Binder design against a Bacillaceae thioredoxin domain-containing protein

The target is a thioredoxin domain-containing protein from Bacillaceae.

Target sequence: MKNILSHKTGINIGDELPDLYFFQLDGTKVDLIKDESYILIFVSNYCLYCIDLLPEVEKIKDVSKKHKLILFSTGDSEDNIEMKKYFNWKFPVIHLTEDEMEKYFKIVKQPFCIITNKNKVKQKGVIYNHKDFIAMFNLL

Starting minibinder sequence: NEERRRARREIRREAREIYREVRRESRQSGGLSEFELYREALRRLLDWYRRNGLGRIVSEEEAGKVLIQVAREFRQ

Predicted structure:
Amino acid sequence: MKNILSHKTGINIGDELPDLYFFQLDGTKVDLIKDESYILIFVSNYCLYCIDLLPEVEKIKDVSKKHKLILFSTGDSEDNIEMKKYFNWKFPVIHLTEDEMEKYFKIVKQPFCIITNKNKVKQKGVIYNHKDFIAMFNLL
Amino acid sequence: NEERRRARREIRREAREIYREVRRESRQSGGLSEFELYREALRRLLDWYRRNGLGRIVSEEEAGKVLIQVAREFRQ
């Protein structure tokens, strides 16, 4: 059953990320920089698979020194602050609604990952754990 | 509108019952973190929510927001 839609949604491989900016939990601005490479992870606080992914995000970040990780979460400021404190995360956590995830990134299923090199999408798909991410990352 | 308000009240009532139960069980078994409590409470609430067909009336997002509010109450 799983992942039948994972390769059919999300910004197409080879396409550019949208020219967007976001605000972190403390109000600081984050731009998606064209010369930068990213691991973008999208989760919902209302999705058990997403909740189960959270303990593994630090390991996912550590796979690459080159890529900067950004976590997009449906959680509000209080929820996201608690998560950052509990997991001791140093990467940005940005609030997006599920509708915004679809609008900006064409994502309709979470948890979802997009890997980019210099503004180009290189891989995308649903991931449930660190092992799923490694499989995706090795296809770069 | 009336059906939606009733469903939200039912979800809140169930969420509170679940949180009380999970916290009680946690104390008996050596203590779960607040994150683990939330995860288990969410699992039970969504199972109950789906069994009762509430998706027609209230979204999973709305139900999850109710649970988060309940979680905050229990942390007080």

All structures and changes in binding described here are predictions, and none has been measured.

Trial 1 makes the edit L42W in the binder's second helix, and the modelled interface deteriorates sharply against the starting design, which is the parent, or best design so far. Binder L42 rests against target L48, whereas the tryptophan variant cannot be placed reliably on the target. The large indole ring may not fit the space available. The edit is dropped.

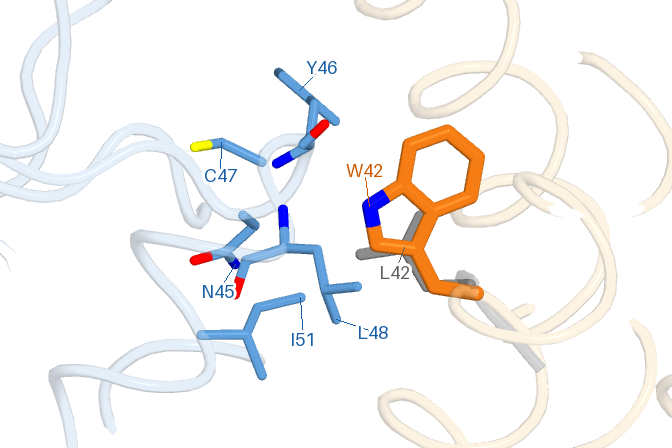
L42W beside target N45, Y46, C47, L48 and I51, with the old side chain in gray, the new one in orange and the target's residues in blue. These views use one predicted model apiece and draw its polar contacts as dashes; the text counts only contacts that most of the models share.

Trial 2 tries R43D, one position along the same helix, and computed binding goes down. The parent's arginine also lies against target L48, and with aspartate the binding arrangement becomes uncertain. Arginine has a stretch of hydrocarbon that can cover a leucine, which the short, charged aspartate probably cannot supply. R43 stays.

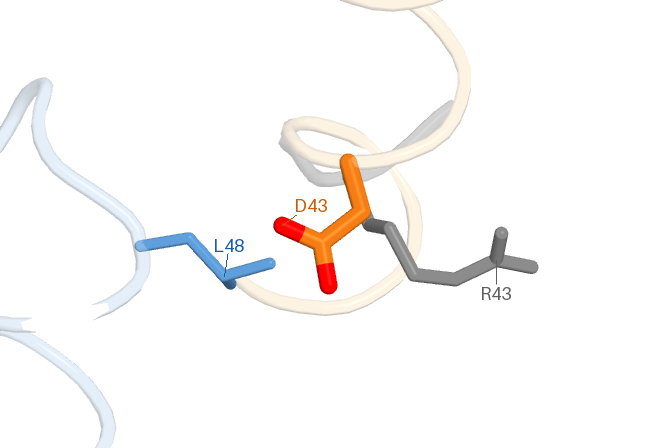
R43D near target L48, with the variant superimposed on the parent's pose.

In trial 3, R72E in the binder's third helix sends computed binding far down. Binder R72 forms salt bridges with target D76, E78 and D79, while the glutamate variant has no dependable placement. The likely cause is the charge reversal, which would turn attraction to this acidic patch into repulsion. The parent keeps its arginine.

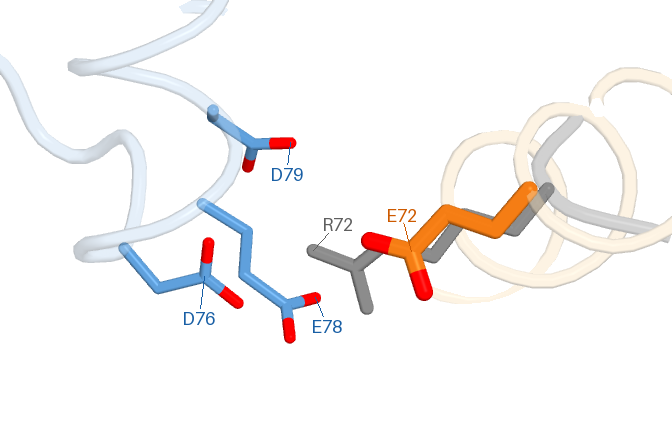
R72E with target D76, E78 and D79.

Trial 4 introduces R39Q in the second helix, and the modelled interface deteriorates badly. Binder R39 lies along target L48 and I51 and pairs its charge with target D52. Glutamine is shorter and neutral, so it may serve neither role well, although the variant's structure is too uncertain to show which loss matters. It is not kept.

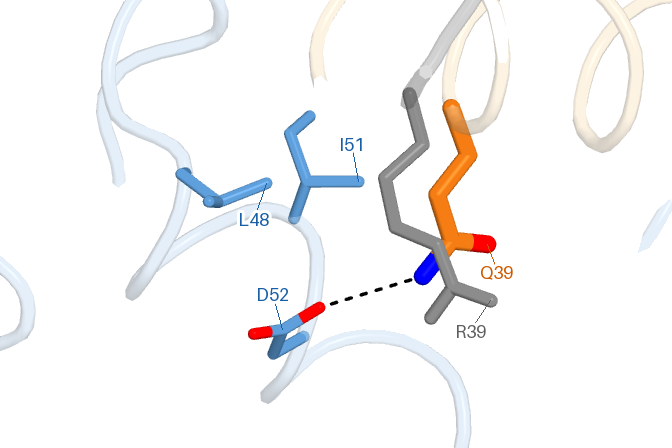
R39Q with target L48, I51 and D52.

With Y38R in trial 5, also in the second helix, computed binding is essentially unchanged. The tyrosine makes a hydrogen bond to the backbone of target N45 and touches target I51; the arginine instead forms salt bridges with target D79 and E82. Elsewhere, binder L46 meets target L48 and binder K65 pairs with target E98, while binder R39 loses its bridge to target D52. Gains and losses appear to cancel, and Y38 is retained.

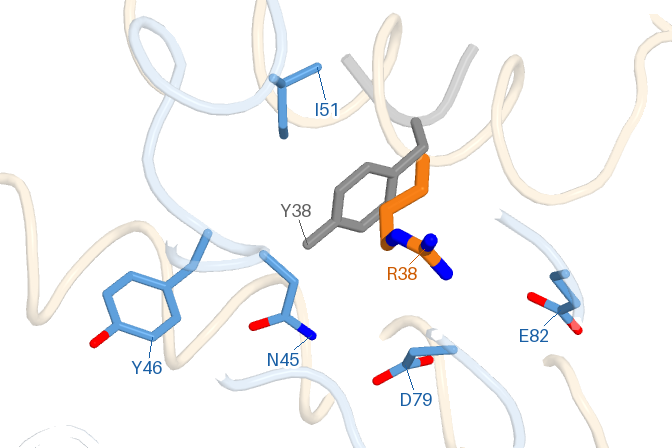
Y38R with target N45, Y46, I51, D79 and E82.

Trial 6 makes the edit R39Y, and computed binding goes down. The tyrosine keeps the arginine's contact with target I51 but leaves target L48 and D52 for Y86 and F87, and the binder shifts. Binder F35 gives up target I51 and gains E82 and M83, while binder L42 picks up target I51. Binder S33 and R43 come away from target Y86 and L48, respectively. The new aromatic contacts seem not to repay what the rearrangement costs, and the parent stands.

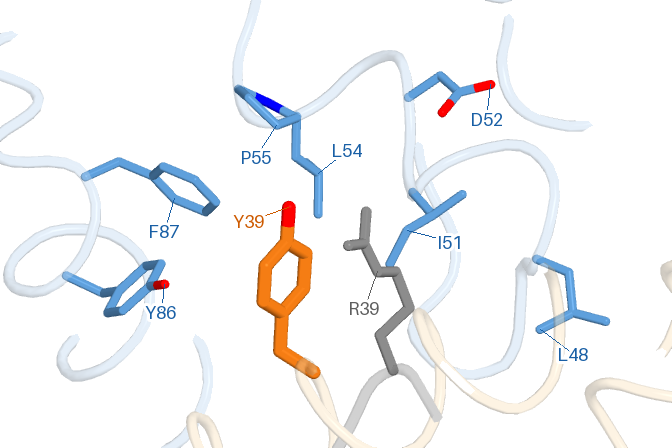
R39Y with target L48, I51, D52, L54, P55, Y86 and F87.

In trial 7 the edit is K65S, in the third helix, and the modelled interface deteriorates. The lysine leans on target Y46, whereas serine makes no lasting contact with the target. It is presumably too short to reach the ring, and the edit is discarded.

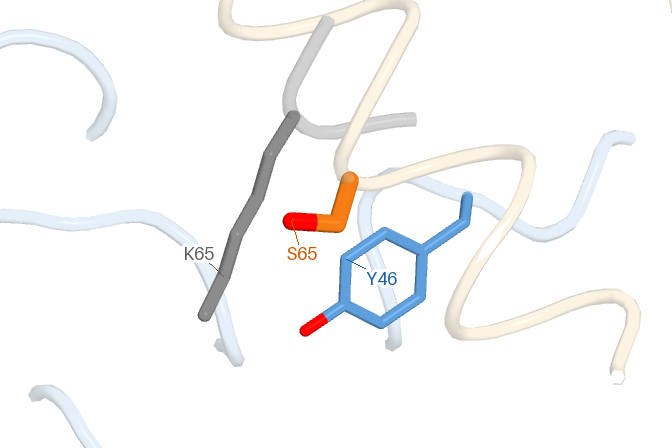
K65S beside target Y46.

Trial 8 places E61F a turn earlier in that helix, and computed binding goes down. Binder E61 touches target Y46 but sits near the like charge of target E98. Phenylalanine might be expected to remove that repulsion and suit the tyrosine, yet the variant settles into no reliable position. The contacts do not explain this result, and E61 remains.

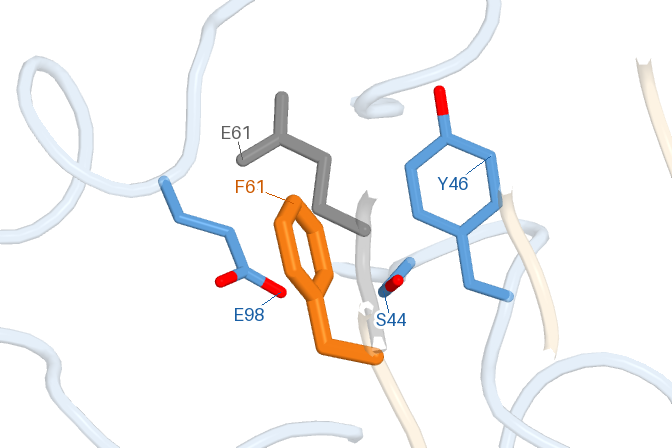
E61F with target S44, Y46 and E98.

Trial 9 tries I68H in the third helix, and the modelled interface improves. The isoleucine contacts only target Y46. Histidine preserves that contact and also reaches target D79, forming a hydrogen bond with it. A ring with polar nitrogens plausibly suits this boundary between an aromatic residue and an acidic patch. The gain comes even though binder R39 loses its salt bridge to target D52, so that bridge alone is unlikely to account for the arginine's value. The I68H design becomes the parent.

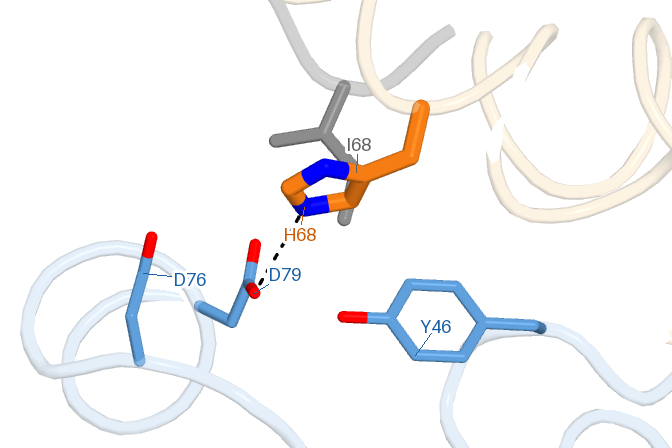
I68H with target Y46, D76 and D79.

In trial 10, K65V brings computed binding down from the new parent. Valine touches target Y46 as the lysine does, but a backbone hydrogen bond between binder F35 and target E82 disappears. Taken with the serine result, this suggests that merely touching the ring is not enough, and that lysine's length or charge contributes. K65 is kept.

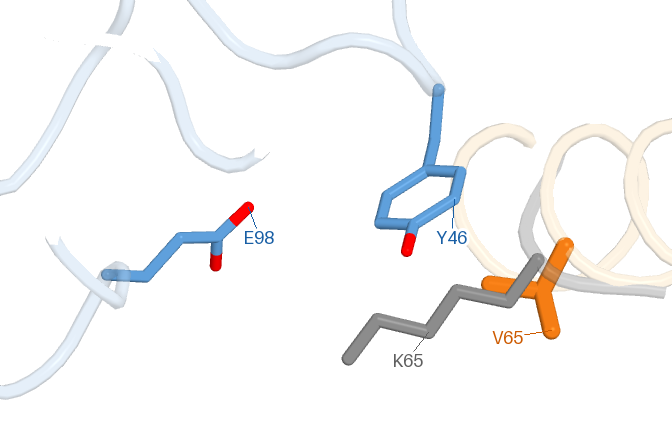
K65V with target Y46 and E98.

Trial 11 makes the edit R23Q in the first helix, and the modelled interface holds about level. Neither arginine nor glutamine is in steady contact with the target, which probably explains the indifference. The edit is not carried forward.

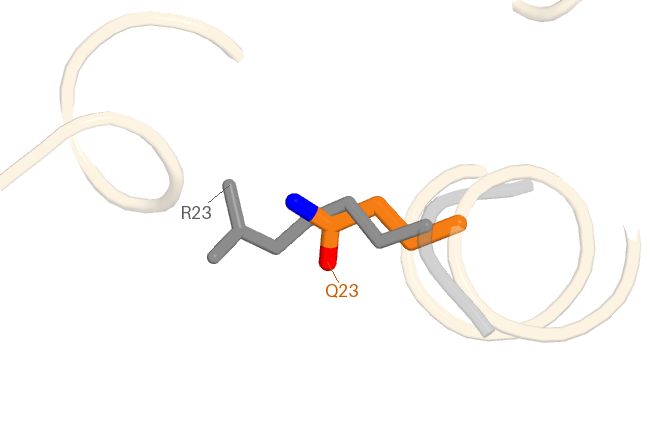
R23Q, with no target residue near enough to be drawn.

Trial 12 introduces S33N in the loop before the second helix, and the modelled interface deteriorates. Both serine and asparagine sit against target Y86, but the backbone hydrogen bond between binder F35 and target E82 is again lost. The larger side chain may disturb how the start of the helix seats. The serine stays.

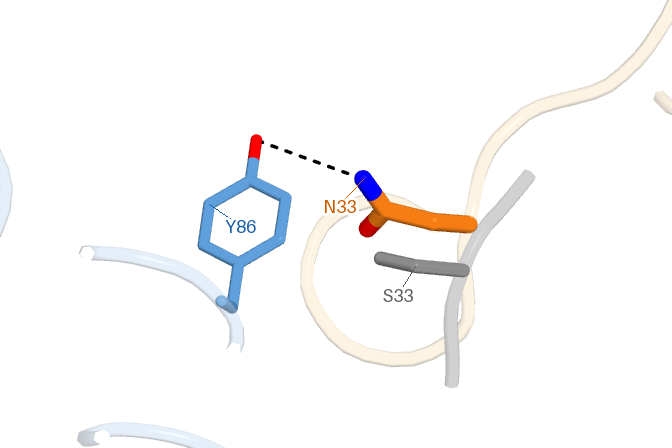
S33N beside target Y86.

With G64K in trial 13, in the third helix, computed binding goes down steeply. Binder G64 only grazes target Y46, and the lysine variant has no trustworthy bound arrangement. Glycine's lack of a side chain may be what lets the helix come this close, so a faint contact need not mean spare room. The edit is dropped.

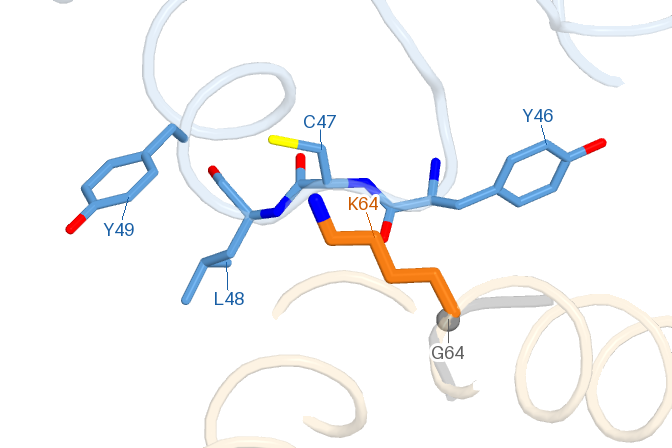
G64K superimposed on the parent's pose, with target Y46, C47, L48 and Y49.

Trial 14 makes the edit L42F in the second helix, and computed binding goes up by a large margin. Where leucine meets only target L48, phenylalanine spreads across target Y46, C47, L48 and I51. Binder F35 also gains target P55, and binder R39 settles against target D52 and recovers its salt bridge. A single flat ring seems to fill a hydrophobic site that leucine underfills and tryptophan may overfill, although tryptophan was tried on an earlier parent. L42F joins I68H in the new parent.

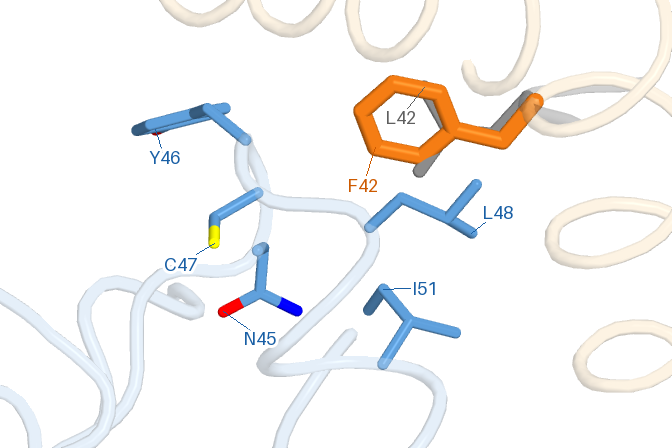
L42F with target N45, Y46, C47, L48 and I51.

In trial 15 the edit is E60L, in the third helix, and the modelled interface deteriorates. Glutamate and leucine alike only brush target Y46, so the contacts offer no explanation. The parent retains E60.

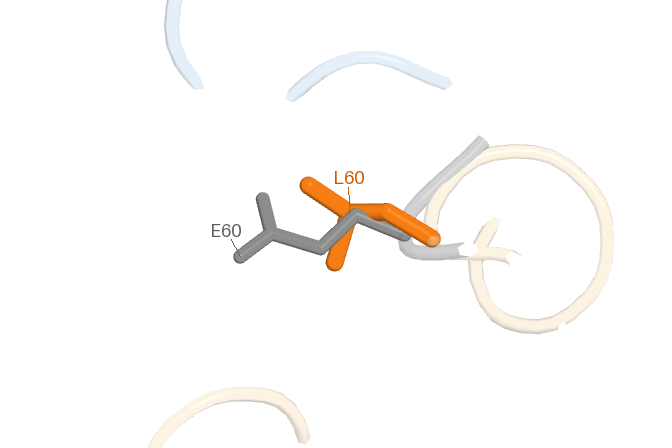
E60L, with no target residue close enough to appear.

Trial 16 tries R8L in the first helix, and computed binding stays about where it was. Neither side chain has a persistent contact with the target. A salt bridge appears between binder R75 and target E78 without a clear net benefit, and the edit is left out.

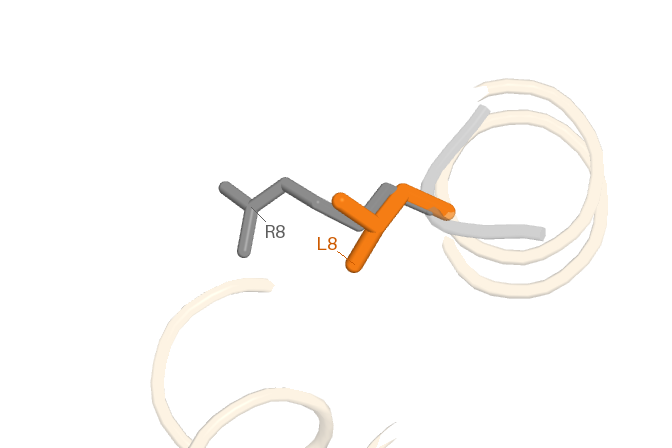
R8L, with no target residue within drawing range.

Trial 17 introduces R39F, and the modelled interface deteriorates severely. In this parent, R39 lies against target I51 and D52 and forms a salt bridge with the latter; with phenylalanine, the binder's placement is uncertain. Glutamine, tyrosine and phenylalanine all fall short here, which suggests that the site favors a long, flexible, positively charged side chain. R39 stays.

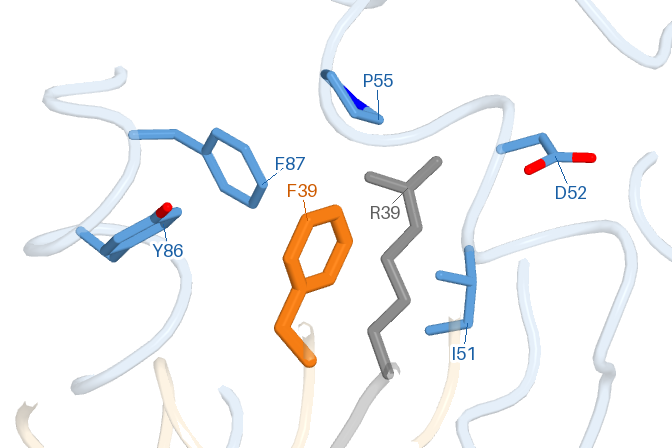
R39F with target I51, D52, P55, Y86 and F87.

The best design overall is the one from trial 14, which carries I68H and L42F. Its interface is predicted with confidence, and its computed binding is far above that of the starting design.

Final sequence: NEERRRARREIRREAREIYREVRRESRQSGGLSEFELYREAFRRLLDWYRRNGLGRIVSEEEAGKVLHQVAREFRQ

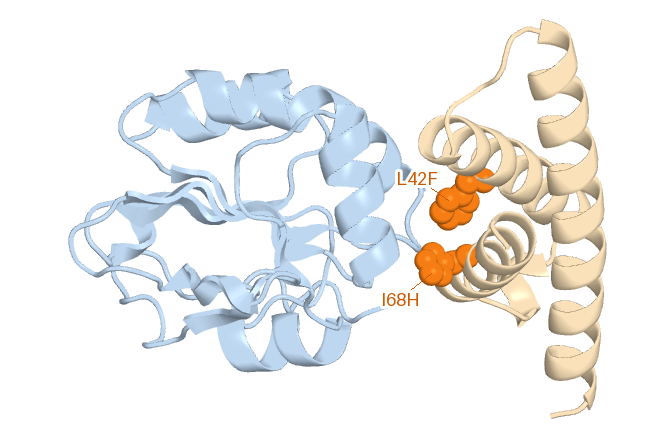
The whole final complex, with the target in pale blue, the binder in pale orange and the side chains changed by L42F and I68H as orange spheres.

The predictions favor a binder whose second helix covers the target's hydrophobic surface with side chains of matching size. Phenylalanine is the best of the residues tried at binder position 42, where it spans target Y46, C47, L48 and I51. Binder F35, never edited, covers target I51, L54, P55, Y86 and F87. Beside these, arginine is favored at binder position 39, between target I51 and D52, and over aspartate at position 43, against target L48. Binder position 38 accepts either tyrosine or arginine, through different contacts.

On the third helix, the predictions favor histidine at binder position 68, linking target Y46 and D79, and lysine at position 65, which in the final model reaches both target Y46 and E98. Positive charge suits the acidic patch of target D76, E78, D79 and E82, and binder R72 and R75 supply it, though only R72 was tested.

The changes to avoid, by these predictions, are acidic residues at binder positions 43 and 72, tryptophan at 42, neutral replacements for R39, shorter side chains at 65 and a long one in place of G64. Binder S33 is better left as serine than changed to asparagine, and the hydrophobic replacements tried at binder E60 and E61 both lower computed binding. Binder positions 8 and 23, away from the interface, make little difference in the edits tried.